User: A phenylalanine lies amid the strands of a site on Clostridium holo-[acyl-carrier-protein] synthase, and I have a 71-residue minibinder for that surface.

Target: MIEGIGLKVFEITEFNKIININKEKFINDIFTSEERKYCEKRNNGSLAVRFAAKIAWMKATGEPDIFNFLDIEIVNDELGKPNIILYGEALLFFNKMKLHESILSLSHSKNIATAFVLLQK

Starting binder: MEEVFFFLVSKETMLKLVRERSKGRPLTKKEILDILFEILLEHIEKYGPPPEEDVEKFKKMLLEVLKEVKK

Predicted starting complex, target first:
């Protein structure tokens, strides 16, 4: 049963503006070392869509402002399928609400990153 | 006749599009969600990112479509 839905659409030029204010601080505050490693040889679209995915997850909870971005990690499996791994307060919330799955869909074009998250019991 | 938001089509139109893309075969929940996401991406490509108000209306419409397609 679906318990929450999050959708974030993000212009990649807006993402680039945000990171250029203080790139090192922004990247370290938002992305785990594993996410940074994965995106290291890829374009900024890969980071933008992961940022959108974290926002979509937080929106799906109905509590968009209480979670640490580092507690929500986007990890690709061996087939390249993205999944969400939760830590800290995000994991505690997920378990408290008796959720069992975060279903993630990601896409980016040249200019737009889109993330869609379903929280399911 | 139907309320259509910048980003959203009517529920009936969404149901029609989902059923057309199924090509008459039964769909899993995941396949329905993939079709709905594809429709969303096409709409964003054509009209650009929606305002947040329309995003919330889309979420409600999505839940209704999922209920009816499973019938």
């Amino acid at each position: 049963m679906i318990e929450g839905i999050g959708l974030k659409v993000f212009e990649i030029t807006e993402f680039n503006k945000i990171i250029n204010i203080n790139k090192e601080k922004f990247i370290n505050d938002i992305f785990t070392s594993e996410e940074r490693k994965y995106c290291e040889k890829r374009n900024n679209g890969s980071l933008a869509v992961r940022f959108a995915a974290k926002i979509a997850w937080m929106k799906a909870t109905g509590e968009p402002d209480i979670f640490n971005f580092l507690d929500i990690e986007i990890v690709n499996d061996e087939l390249g399928k993205p999944n969400i791994i939760l830590y800290g307060e995000a994991l505690l919330f997920f378990n408290k609400m008796k959720l069992h799955e975060s279903i993630l869909s990601l896409s980016h074009s040249k200019n737009i990153a889109t993330a869609f998250v379903l929280l399911q019991k | 006749m139907e309320e259509v938001f910048f980003f959203l089509v009517s529920k009936e139109t969404m149901l029609k599009l989902v059923r057309e893309r199924s090509k008459g075969r039964p769909l899993t929940k995941k396949e329905i969600l993939d079709i709905l996401f594809e429709i969303l991406l096409e709409h964003i490509e054509k009209y650009g990112p929606p305002p947040e108000e329309d995003v919330e209306k889309f979420k409600k419409m999505l839940l209704e479509v999922l209920k009816e397609v499973k019938k």

How would leucine 33 to isoleucine change the binder's interaction with the target?

Expert: Every structure and binding effect here is predicted, not measured. This mutation likely wouldn't change it. Leu33, in binder helix 2, rests against target Leu118; isoleucine has no reliable pose to compare.

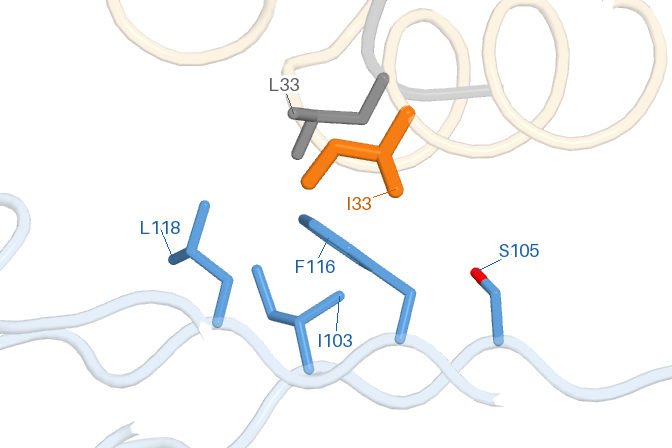
Leucine 33 to isoleucine near target Phe116 and Leu118, with the old side chain gray, the new orange and target residues blue. Only one of the repeated predictions is pictured each time, with dashes for its possible hydrogen bonds; the text goes by what most predictions agree on, which may be fewer bonds.

User: Lysine 59 to isoleucine plus leucine 63 to isoleucine: gain, loss, or wash?

Expert: A predicted wash. In helix 3, position 59 trades a hydrogen bond to target Ile5's backbone for packing against Leu7, while position 63 keeps target Ile5 but loses Ile2.

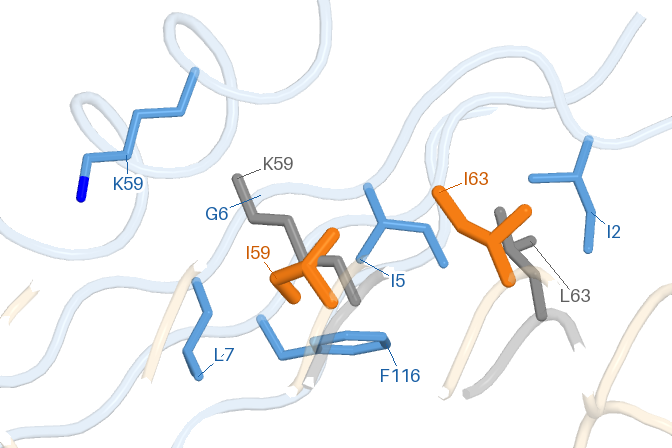
Lysine 59 and leucine 63 to isoleucine, near target Ile2, Ile5 and Leu7.

User: With glutamate 52 to lysine, should we expect improvement?

Expert: No, expect a decline. Glu52, in helix 3, forms a salt bridge with target Lys59. Charge repulsion is plausible, though the variant's pose is uncertain.

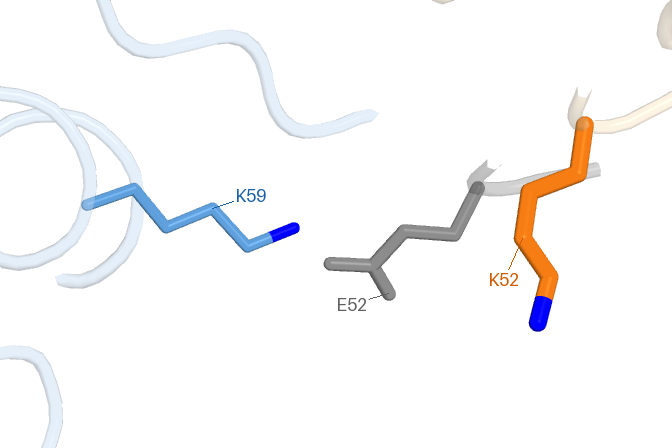
Glutamate 52 to lysine, near target Lys59.

User: Does lysine 29 to alanine hurt or help?

Expert: Neither, as modelled. Helix 2 loses its hydrogen bond to target Gln120, but new bonds elsewhere, to target Ser105 and Lys8, may compensate.

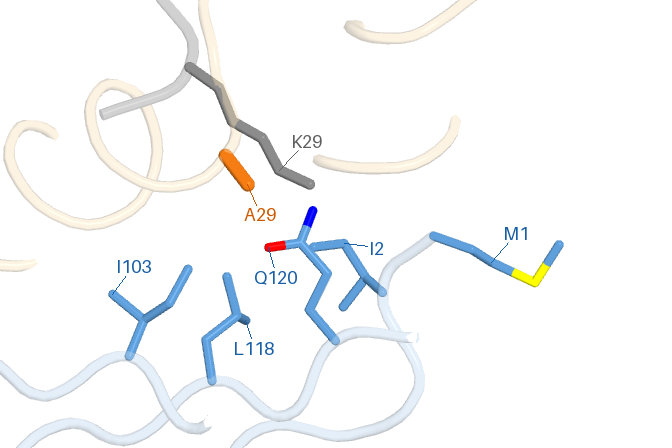
Lysine 29 to alanine, near target Ile103 and Gln120.

User: Does proline 49 to tryptophan make a weaker binder?

Expert: Yes, predicted weaker. This loop proline nestles against target Val9, Glu11 and Ile112. Tryptophan cannot be placed confidently; it may be too bulky or disturb the turn.

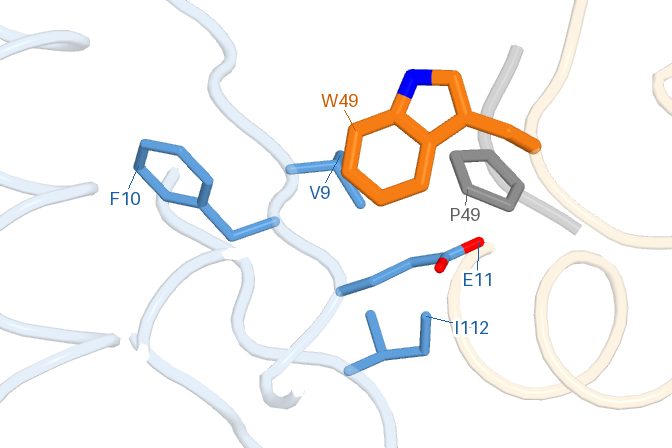
Proline 49 to tryptophan, near target Val9, Glu11 and Ile112.

User: How would leucine 63 to lysine change the interaction?

Expert: No change is expected. Lysine still lies against target Ile2 and Ile5, presumably using its hydrocarbon stem.

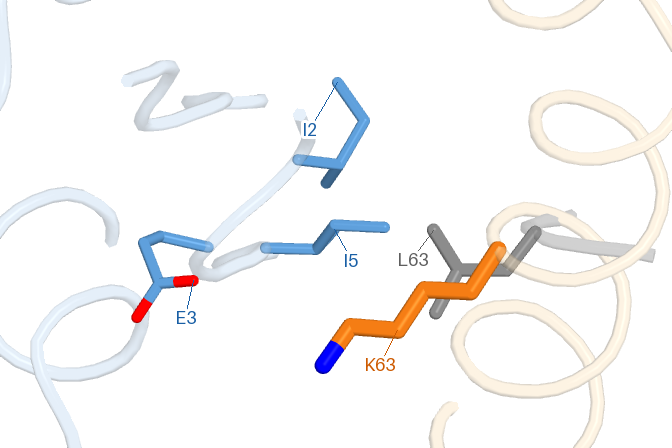
Leucine 63 to lysine, near target Ile2 and Ile5.

User: Quick check on phenylalanine 7 to leucine: gain, loss, or wash?

Expert: A computed wash. Neither residue at this loop position makes lasting target contact, although binder Glu52 gains a salt bridge to target Lys8.

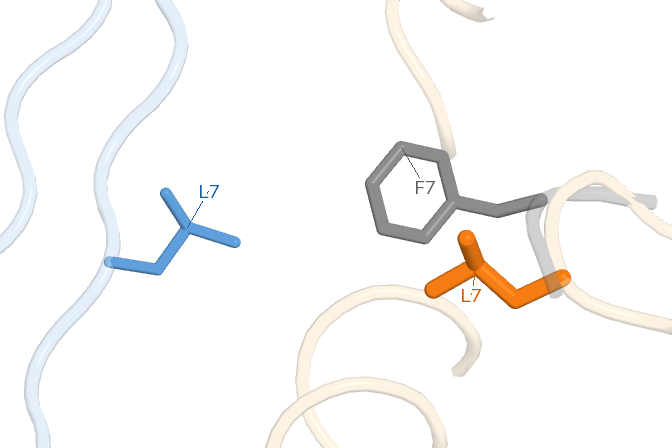
Phenylalanine 7 to leucine, near target Leu7.

User: If we introduce phenylalanine 37 to valine, should the binder improve?

Expert: Yes, a large improvement is expected, making this the baseline. From helix 2, both residues touch target Ser105, Leu106, Ser107, Thr114 and Phe116. The smaller valine may let the helix settle better against the strands: binder Lys29 now packs against target Leu118 and Gln120, and binder Lys30 hydrogen-bonds to target Leu104's backbone.

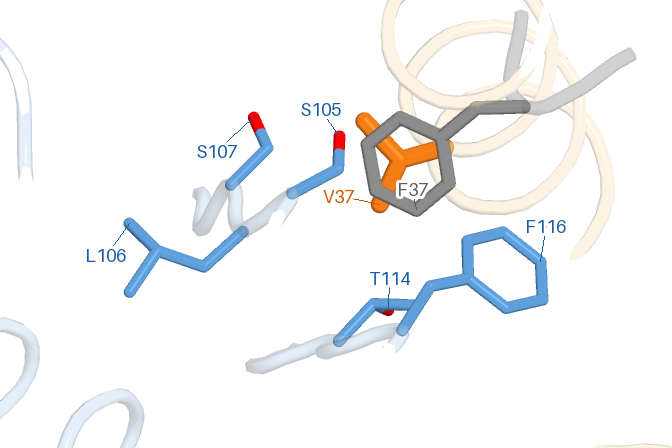
Phenylalanine 37 to valine, near target Ser105, Thr114 and Phe116.

User: Say whether valine 55 to glutamine plus lysine 67 to glutamate hurts or helps.

Expert: It hurts badly in the prediction, so the baseline stays. In helix 3, position 55 loses most of its hold on target Leu7, while position 67 only grazes target Ile2 either way. Binder Leu33's backbone also loses a hydrogen bond to target Ser105. Neither mutation can be blamed alone.

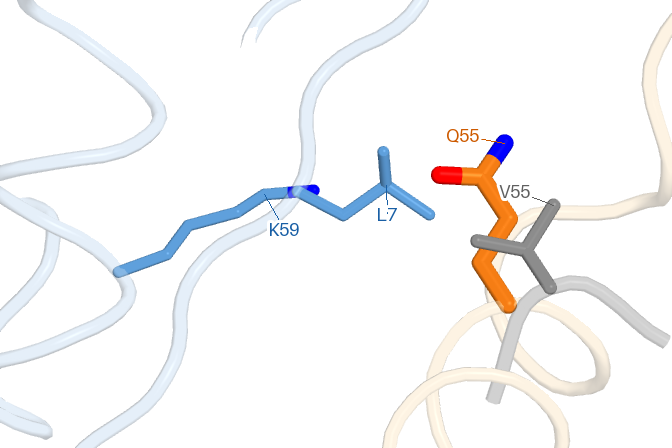
Valine 55 to glutamine, near target Leu7 and Lys59.

User: Does leucine 33 to methionine plus lysine 59 to alanine weaken binding?

Expert: It is predicted stronger, in fact, and both join the baseline. Met33 keeps leucine's contacts with target Ile103 and Phe116 and adds packing against Ser105, Val117 and Leu118, perhaps because its flexible chain can follow the sheet. Ala59 still touches target Leu7, while binder Glu52 and Glu56 gain salt bridges to target Lys8 and Lys59, respectively. The credit belongs to the pair.

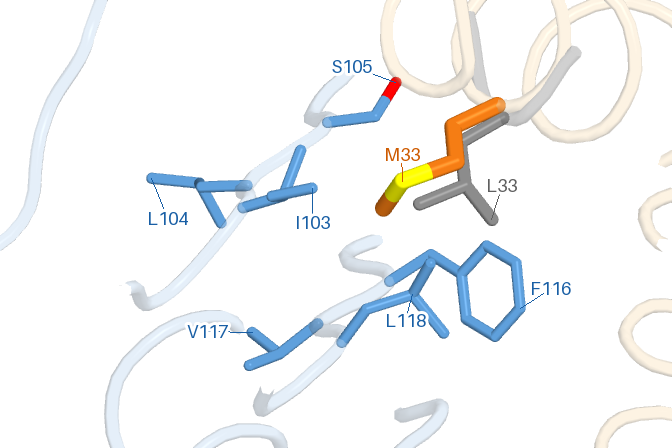
Leucine 33 to methionine, near target Ile103, Phe116 and Leu118.

User: How would serine 22 to alanine change the interaction?

Expert: It likely wouldn't, by the prediction. Neither residue engages the target steadily from helix 1.

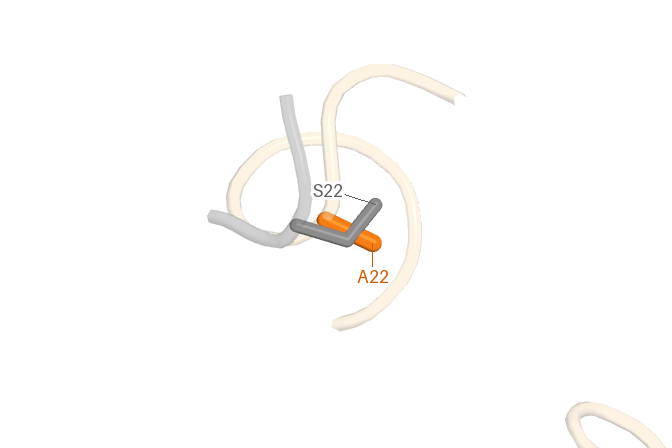
Serine 22 to alanine, with no target residue close enough to draw.

User: Lysine 67 to glutamate alone: gain, loss, or wash?

Expert: A modelled wash. Either side chain merely brushes target Ile2, so the charge here seems to matter little.

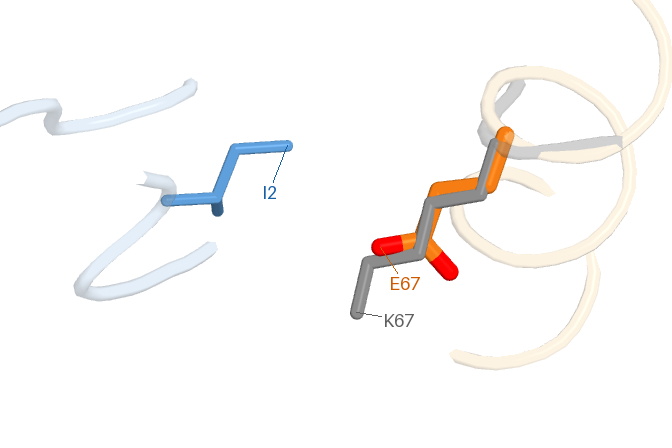
Lysine 67 to glutamate, near target Ile2.

User: Should glutamate 38 to serine improve the binder?

Expert: No, expect no meaningful change. Helix 2 gives up a hydrogen bond to target Ser107, which appears dispensable or is offset by new packing elsewhere, against target Leu118 and Ile2.

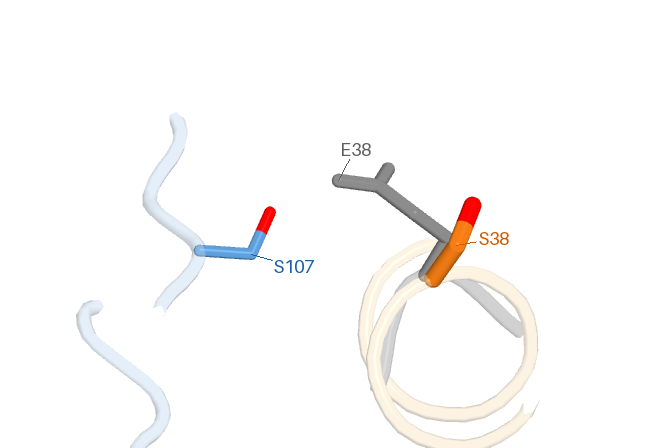
Glutamate 38 to serine, near target Ser107.

User: Does leucine 62 to serine hurt or help?

Expert: Neither, as computed. This helix 3 position still meets target Phe116, and binder Leu36 now touches that ring too, possibly covering for the smaller residue.

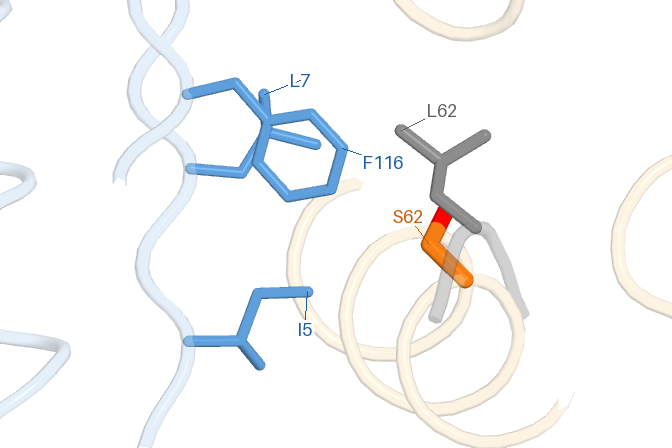
Leucine 62 to serine, near target Phe116.

User: Might methionine 33 to tryptophan make a weaker binder?

Expert: Yes, a weaker one is predicted. Tryptophan keeps target Phe116 and Leu118 and reaches Ile5, but loses Ile103, Ser105 and Val117. The binder shifts, and its Lys29 and Lys30 lose their hydrogen bonds, suggesting the rigid ring is too large.

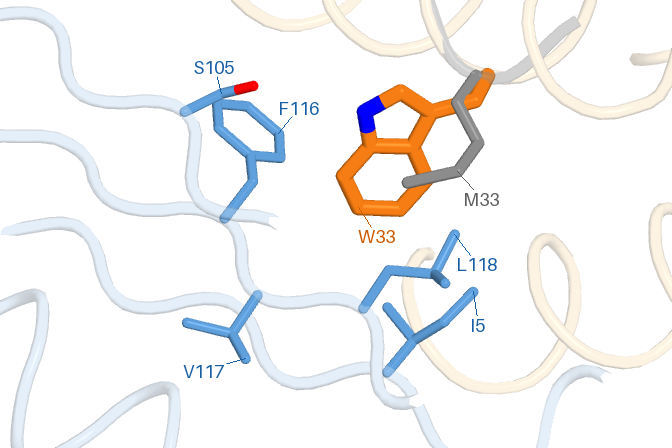
Methionine 33 to tryptophan near target Ile5, Phe116 and Leu118, with the old binder overlaid on the new pose.

User: How would glutamate 38 to glycine plus leucine 41 to alanine change the interaction?

Expert: They would be expected to weaken it greatly. Leu41, in helix 2, covers target Ser107, His108, Ser109 and Ile112, whereas alanine hardly reaches the surface. Glycine drops the hydrogen bond to target Ser107, a loss tolerated with serine. Lost packing or a helix loosened by glycine could be responsible; this variant cannot separate them.

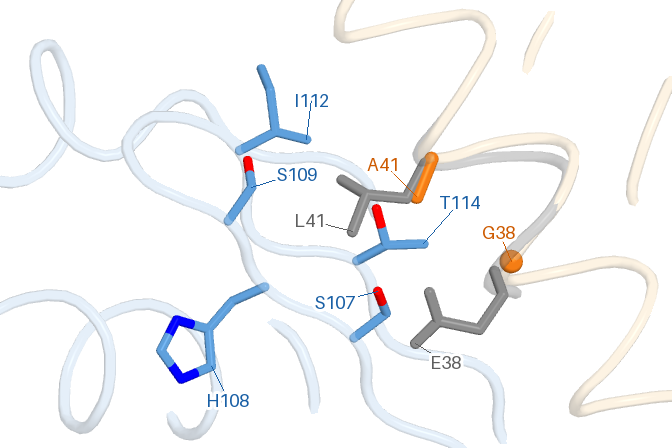
Glutamate 38 to glycine and leucine 41 to alanine, near target Ser107, His108 and Ile112.

User: Leucine 41 to methionine: gain, loss, or wash?

Expert: A predicted gain, and the new baseline. Methionine keeps target Ser107, His108 and Ile112 and exchanges Ser109 for Thr114. Binder Pro49 and Leu66 gain packing, while Val37 and Glu45 lose some. An unbranched chain may fit these strands better.

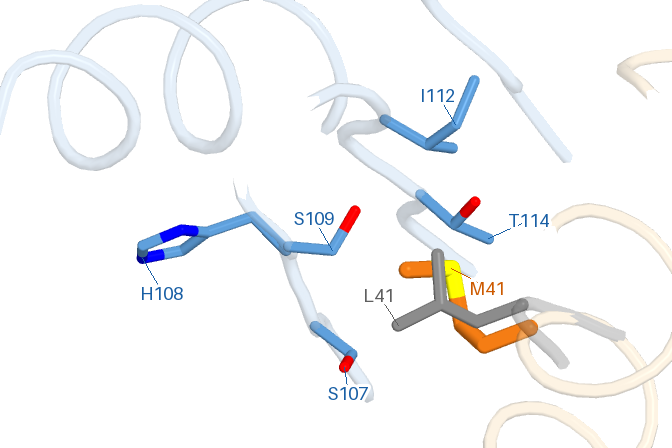
Leucine 41 to methionine, near target His108, Ile112 and Thr114.

User: If we introduce valine 55 to glutamine alone, should the binder improve?

Expert: No, expect about the same. Glutamine loses target Leu7 but stays against Val9 and hydrogen-bonds to its backbone, perhaps an even trade. Both halves of the earlier pair at 55 and 67 are thus tolerated singly, so that decline may reflect their combination or the older baseline.

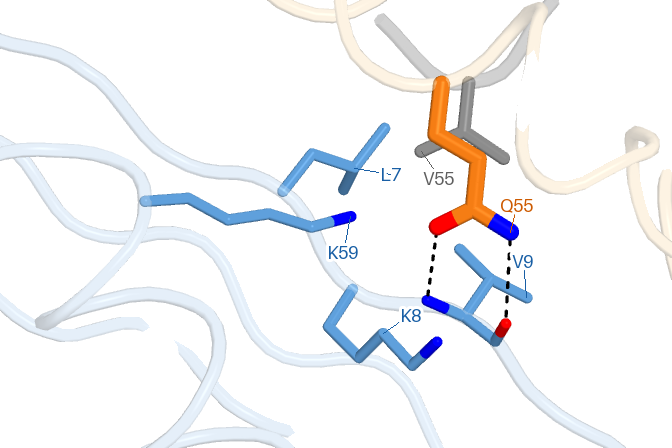
Valine 55 to glutamine, near target Leu7 and Val9.

User: Which design is best overall?

Expert: The one combining leucine 33 to methionine, phenylalanine 37 to valine, leucine 41 to methionine and lysine 59 to alanine. It is predicted to be far better than the start, with a confidently modelled interface.

Final binder: MEEVFFFLVSKETMLKLVRERSKGRPLTKKEIMDILVEILMEHIEKYGPPPEEDVEKFAKMLLEVLKEVKK

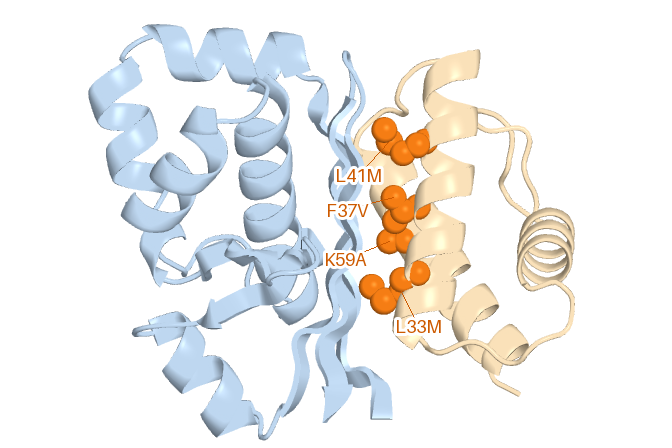
The final complex, with the target pale blue, the binder pale orange and the mutated side chains as orange spheres.

User: What does this target want from a binder?

Expert: The predictions favor moderately sized hydrophobic side chains along helix 2: valine at 37 over target Phe116, flanked by flexible methionines at 33 and 41. The gains at 37 and 41 stand alone, whereas Met33's comes paired with Ala59.

Around them, binder Leu40, Ile44, Pro49 and Val55 cover target Leu7, Val9 and Ile112, and acidic binder residues at 52 and 56 meet the target's Lys8 and Lys59 patch. Binder positions 29, 38, 62 and 63 each tolerate a quite different residue.

The predictions disfavor large aromatics at 33, 37 and 49, lysine at 52, and glycine at 38 together with alanine at 41. They also suggest caution in combining glutamine at 55 with glutamate at 67.